# Mutating a minibinder against a polyketide cyclase/dehydrase

A phenylalanine stood out at the binding site on this polyketide cyclase/dehydrase, projecting from a leucine-rich helical stretch toward a 90-residue minibinder. All structures and binding effects here are computed estimates, presumably reasonable but never measured.

Target sequence: MSTVAVTRLIEAPVVTVWRVFTDLPRRSEWLSTVTRVEMLTRDPFGAGTVWRETRTMADGGEITEEFRVRQCAVPERFVVTSPGIGADYRMTYTFVPVIEGRHRGGTMVTVVQDGHPTEPAGRLLALVFGGLAARTVEGALRRDLDDLAAAA

Starting binder: DDDIDFDAMDDETVEKVFSSGYRAVIYGLFGKDPESANSSLAKSVFKMFESGIETLLEKMKEDPDADYDLTEEDIEEVLEAVREQLKKMA

The predicted pose of the binder on its target:
Amino acid sequence: MSTVAVTRLIEAPVVTVWRVFTDLPRRSEWLSTVTRVEMLTRDPFGAGTVWRETRTMADGGEITEEFRVRQCAVPERFVVTSPGIGADYRMTYTFVPVIEGRHRGGTMVTVVQDGHPTEPAGRLLALVFGGLAARTVEGALRRDLDDLAAAA
Amino acid sequence: DDDIDFDAMDDETVEKVFSSGYRAVIYGLFGKDPESANSSLAKSVFKMFESGIETLLEKMKEDPDADYDLTEEDIEEVLEAVREQLKKMA
């Protein structure tokens, strides 16, 4: 199992940050690496929501991933899972309003991504490349939170 | 042929270099998109993966009590698949 965590202060109210992040059909408009979103469910964002997201990778290639919301407590927290190739991923997003200090009225957003290898090749990749893979995931997550801060 | 020195690179450059090679390894081994495994960078990452697997297998033989949640048969099967991919990229 591997774990990466990123935290970002966003100078916007929690309800604004939540609404920008979870307006899934519009994610390609503000996420710099997302080129397409396909909704697989029609209900409002919540537990059971499923969507696909296509991203441009650093080398110019594209990858499409499918996400399912497992838990959702508006506007504070949600958990999504994504079946990968050789591993399963779980992402936990938390949105904590800043109620004191010079950043009062802002939001601390934390994402924790857990990866669980499901195949021998995935376990070997984690054993051989785990530290480098974690740096790459951390960079990608930080970029997404920076994009959120700019959009919120 | 070229060794990649990730310690000498900034984080943005590491992301570009490693994500290409790592994605190529995943897709090549799981048969998703062989076109993504066509760069010299992907070949270098496959060679690093091959070497890392060989080192791990050697360590397991030297310390049979170590638990990596893998059997030697699993590791040898993956190593064979990696070597087959390297032949295709030659």

That phenylalanine, target Phe129, initially met binder Phe18, Tyr22, Val45, Met48 and Phe49. The binder's first helix also reached the target loops carrying Asp59 and Ile85.

## 1. Positions 27 and 68

Isoleucine in place of Tyr27, together with methionine in place of Tyr68, was predicted to weaken binding, so the starting design remained the incumbent. On helix 1, Tyr27 had rested against target Ile85, whereas the shorter isoleucine only grazed target Ile63 and Ile85. The loop methionine kept the contact with target Leu127. Elsewhere, binder Ser20 lost its hydrogen bond to target Asp59, and binder Asp69 its salt bridge to target Arg123. Reduced reach at position 27 was a plausible cause, but neither mutation was tested alone.

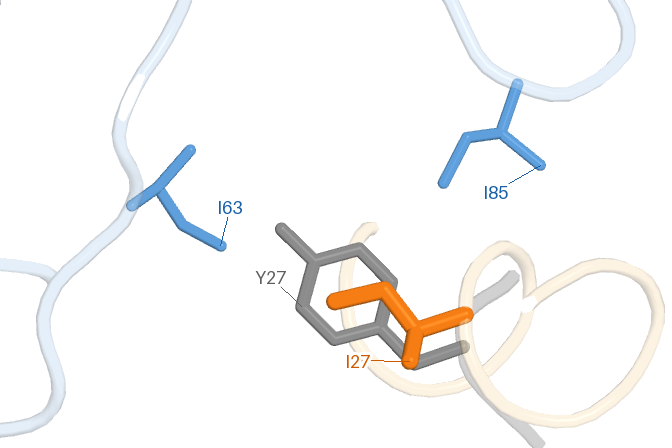
Isoleucine (orange) in place of Tyr27 (gray), with target Ile63 and Ile85 in blue. Each close-up shows one of several predicted models, with close polar atoms joined by dashes; the text follows the consensus of the predictions, so the two can differ.

## 2. Position 49

With glutamate in place of Phe49, predicted affinity fell sharply, and the mutant was discarded. This helix 2 ring had nestled among target Leu124, Leu125, Val128 and Phe129. The mutant could not be placed reliably on the target, leaving its contacts unknown. A carboxylate would probably pay heavily for shedding water in such a greasy patch.

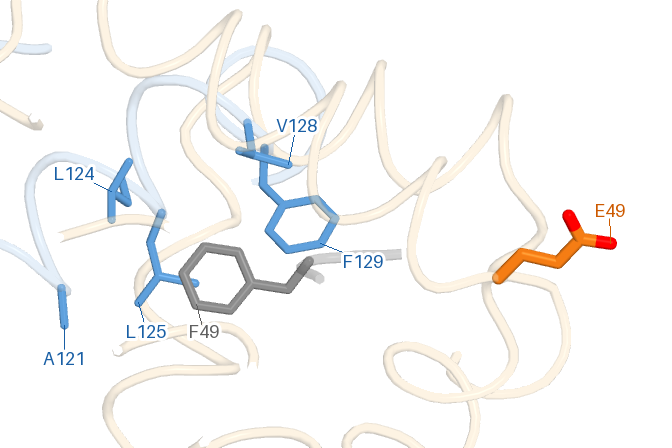
Glutamate in place of Phe49, overlaid on the earlier design's pose, with target Ala121, Leu124, Leu125, Val128 and Phe129.

## 3. Position 26

Tryptophan in place of Ile26 lowered predicted affinity and was not kept. The helix 1 isoleucine had touched target Ile85 and Leu125, and tryptophan added Gly86 and Gly122. Binder Phe6 and Val14 also gained contacts, but binder Phe18 lost target Phe129 and binder Tyr27 lost target Ile85. The bulky ring may have made room for itself at its neighbors' expense.

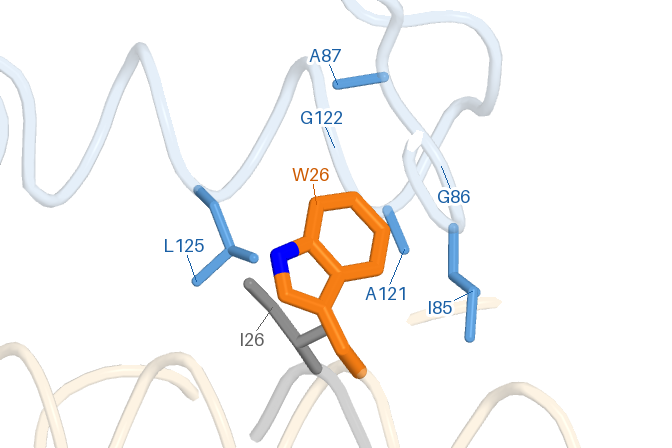
Tryptophan in place of Ile26, with target Ile85, Gly86, Ala87, Ala121, Gly122 and Leu125.

## 4. Position 14

Phenylalanine in place of Val14 was predicted to strengthen binding, and this mutant became the incumbent. From helix 1, valine had reached only target Arg135, while the ring spanned Leu132, Arg135 and Thr136. Binder Phe6 also gained a backbone hydrogen bond to target Arg135, and binder Tyr22 met target Ala133. The larger side chain probably covered nonpolar surface that valine had left open.

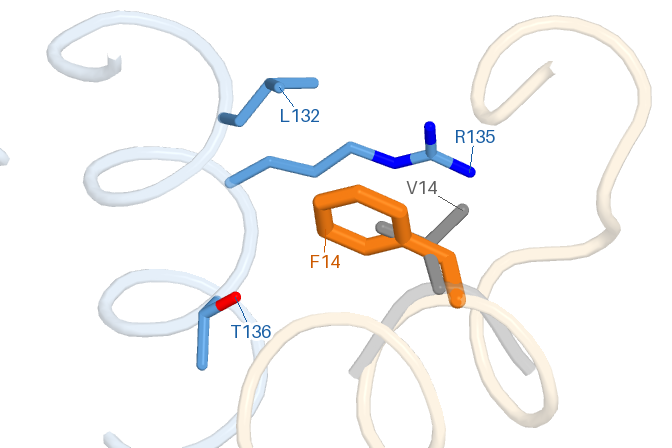
Phenylalanine in place of Val14, with target Leu132, Arg135 and Thr136.

## 5. Position 69

Glycine in place of Asp69 left predicted affinity about level, and the incumbent stayed. The loop aspartate's salt bridge to target Arg123 gave way to a glancing contact, while binder Arg23 picked up target Ile63. The bridge may have been worth little, as is common when water competes for both charges.

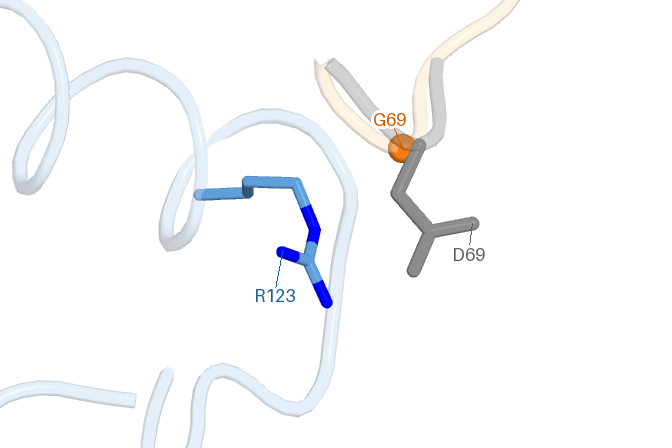
Glycine in place of Asp69, with target Arg123.

## 6. Position 26

Phenylalanine in place of Ile26 was predicted to weaken binding greatly and was rejected. In the incumbent, isoleucine lay against target Ile85. The ring touched both Ile85 and Leu125, while binder Tyr22 lost target Ala133. Those contacts did not explain so large a drop, although the tryptophan result also suggested a poor fit for aromatic rings here.

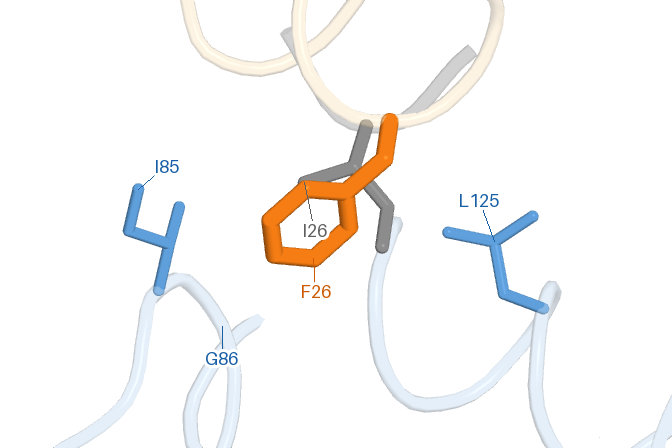
Phenylalanine in place of Ile26, with target Ile85, Gly86 and Leu125.

## 7. Positions 14 and 45

With valine in place of Phe14 and glutamine in place of Val45, predicted affinity fell, and neither mutation was carried forward. Valine at 14 retained target Leu132 and Arg135 but lost Thr136. On helix 2, polar glutamine only brushed target Phe129, which Val45 had pressed against. Amid other gains and losses, binder Tyr22 also parted from Phe129. Undoing the earlier gain at 14 probably contributed, while glutamine's share remained uncertain.

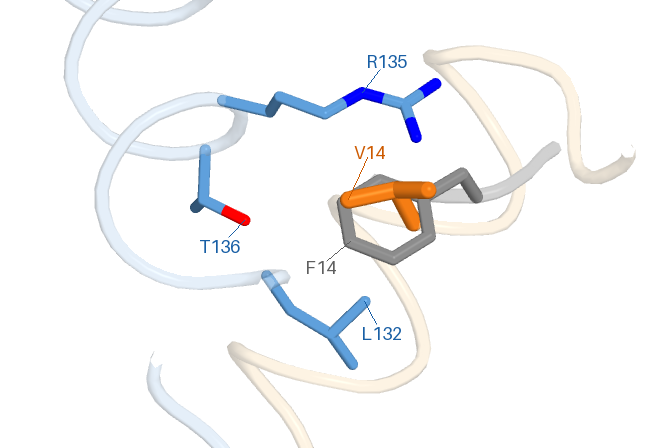
Valine in place of Phe14, with target Leu132, Arg135 and Thr136.

## 8. Position 10

Alanine in place of Asp10 made no clear difference to predicted binding, so the incumbent stood. Both residues merely skimmed target Arg135 from a binder loop, suggesting that the charge had contributed little.

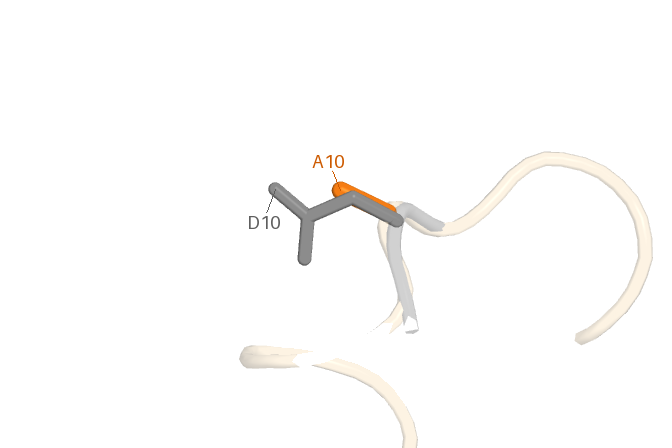
Alanine in place of Asp10, with no target residue near enough to draw.

## 9. Position 22

Arginine in place of Tyr22 was predicted to weaken binding and was dropped. The helix 1 tyrosine had lain against target Leu125, Phe129 and Ala133, whereas arginine made only marginal contact with target Tyr89 and Ala133. Binder Met9 also lost a backbone hydrogen bond to target Arg135. A flexible, charged side chain was presumably a poor substitute for a ring on this nonpolar surface.

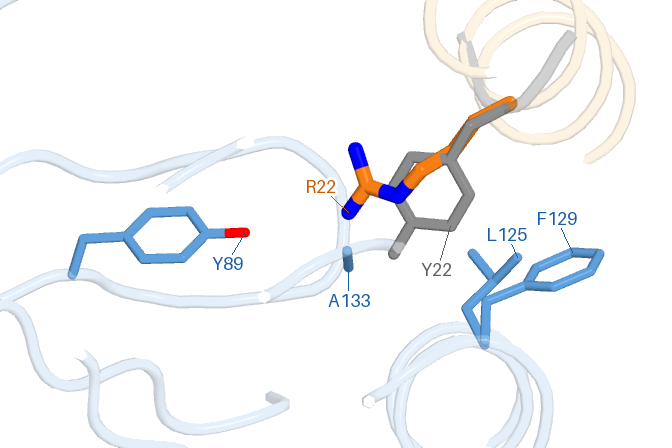
Arginine in place of Tyr22, with target Tyr89, Leu125, Phe129 and Ala133.

## 10. Positions 19 and 37

With threonine in place of Ser19 and lysine in place of Ala37, predicted affinity rose, giving a new incumbent. On helix 1, serine had scarcely reached target Ala58 and Thr136, while threonine settled against target Met57 and Asp59. Loop position 37 had no lasting target contact before or after. Threonine's extra methyl group offered a possible explanation, but the two mutations were never separated.

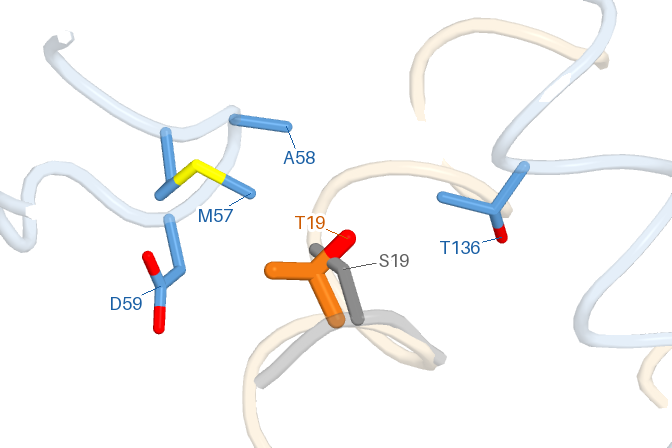
Threonine in place of Ser19, with target Met57, Ala58, Asp59 and Thr136.

## 11. Position 74

Glutamate in place of Asp74 left predicted binding essentially unchanged and was not adopted. Either acid on helix 3 leaned on target Pro120, so the extra methylene apparently offered little. Binder Tyr22 lost target Ala133 without evident cost.

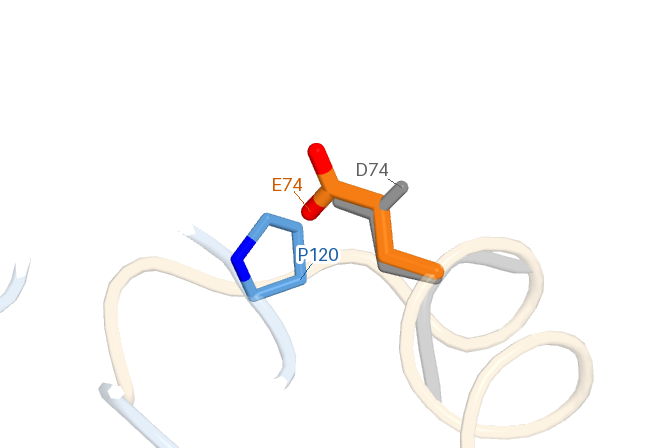
Glutamate in place of Asp74, with target Pro120.

## 12. Position 69

Glycine in place of Asp69, now tried on the newer incumbent, again left predicted affinity steady and was not retained. Aspartate had both rested against target Arg123 and paired with its charge, while glycine hardly reached it. Once more, the salt bridge seemed dispensable.

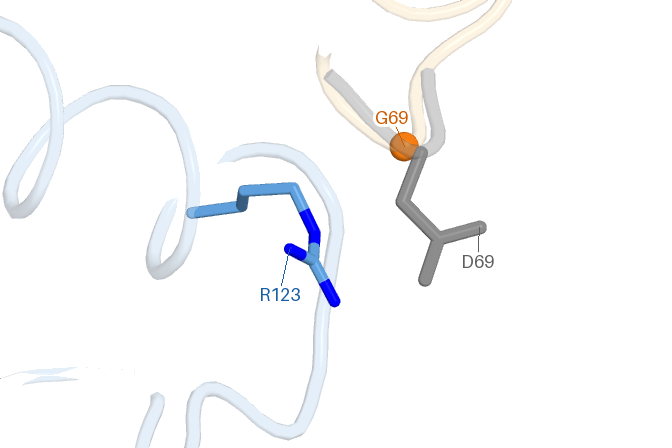
Glycine in place of Asp69, beside target Arg123.

## 13. Position 45

Phenylalanine in place of Val45 was predicted to strengthen binding, and the mutant took over as incumbent. Both side chains contacted target Phe129. Binder Ser20 gained a hydrogen bond to target Asp59, while binder Met9 lost its backbone bond to target Arg135 and binder Tyr22 lost target Ala133. Ring-against-ring packing may have suited Phe129 better, though the contacts alone did not establish that.

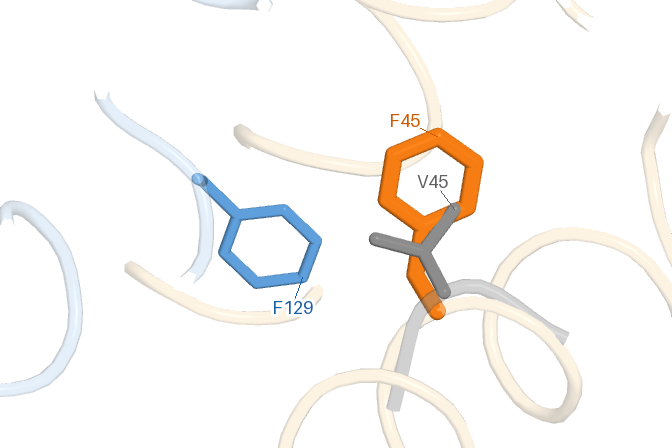
Phenylalanine in place of Val45, with target Phe129.

## 14. Position 18

With glycine in place of Phe18, predicted affinity fell and the incumbent held. The ring had covered target Phe129, Leu132, Ala133 and Thr136, but glycine only grazed Leu132. Binder Phe14 also lost target Thr136, and new contacts from binder Glu15 and Phe45 evidently did not compensate. Removing the ring probably left a cavity, and glycine may also have loosened helix 1.

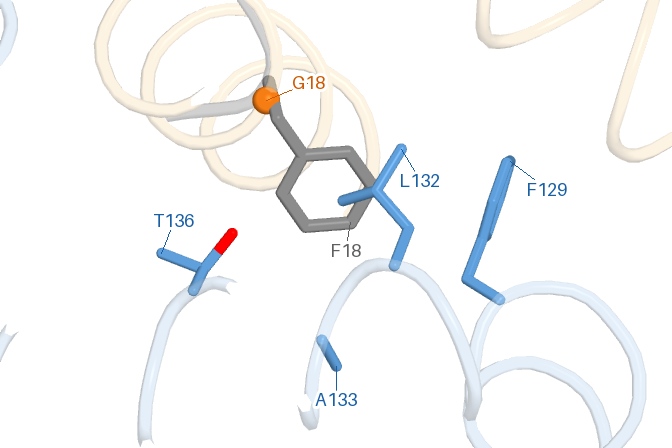
Glycine in place of Phe18, with target Phe129, Leu132, Ala133 and Thr136.

## 15. Positions 69 and 74

Combining glycine in place of Asp69 with glutamate in place of Asp74 had no appreciable effect on predicted affinity, and neither was kept. By now Asp69 only brushed target Arg123, as did glycine, and position 74 still met target Pro120. The pair was as neutral as each mutation had been alone.

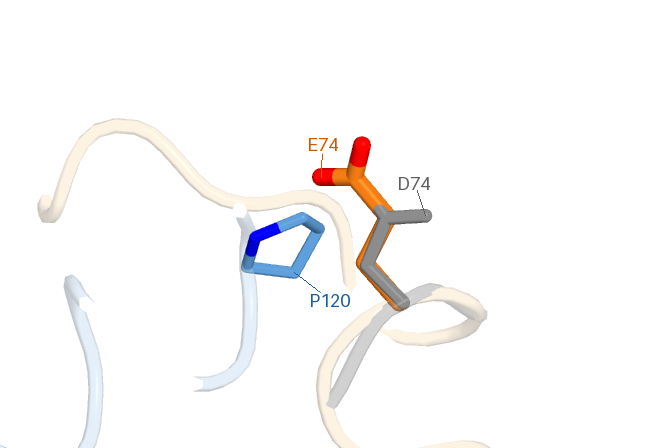
Glutamate in place of Asp74, beside target Pro120.

## What the target wanted from a binder

The best design overall was mutant 13, carrying Phe14, Thr19, Lys37 and Phe45. Its predicted binding was far stronger than the starting design's, and its interface was modelled with confidence.

Final binder: DDDIDFDAMDDETFEKVFTSGYRAVIYGLFGKDPESKNSSLAKSFFKMFESGIETLLEKMKEDPDADYDLTEEDIEEVLEAVREQLKKMA

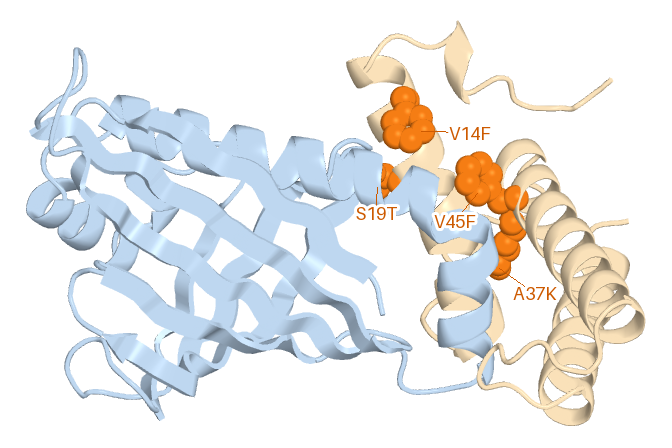
The final complex, with the target pale blue, the binder pale orange and side chains differing from the start as orange spheres.

The predictions favored aromatic coverage of the target's helical surface from Leu124 to Thr136, supplied by binder Phe14, Phe18, Tyr22, Phe45 and Phe49. Beside target Ile85, they preferred the more compact isoleucine at binder position 26. Binder Thr19, next to target Met57 and Asp59, was favored in combination with Lys37.

Salt bridges from binder Asp11, Glu15 and Arg23 to target Arg135, Arg143 and Asp59, respectively, were present in both the starting and final models, but were never tested directly. Binder positions 10, 69 and 74 tolerated the mutations tried.

The predictions argued against glutamate at binder position 49, arginine at 22, glycine at 18 and aromatic rings at 26, even when those rings touched more of the target.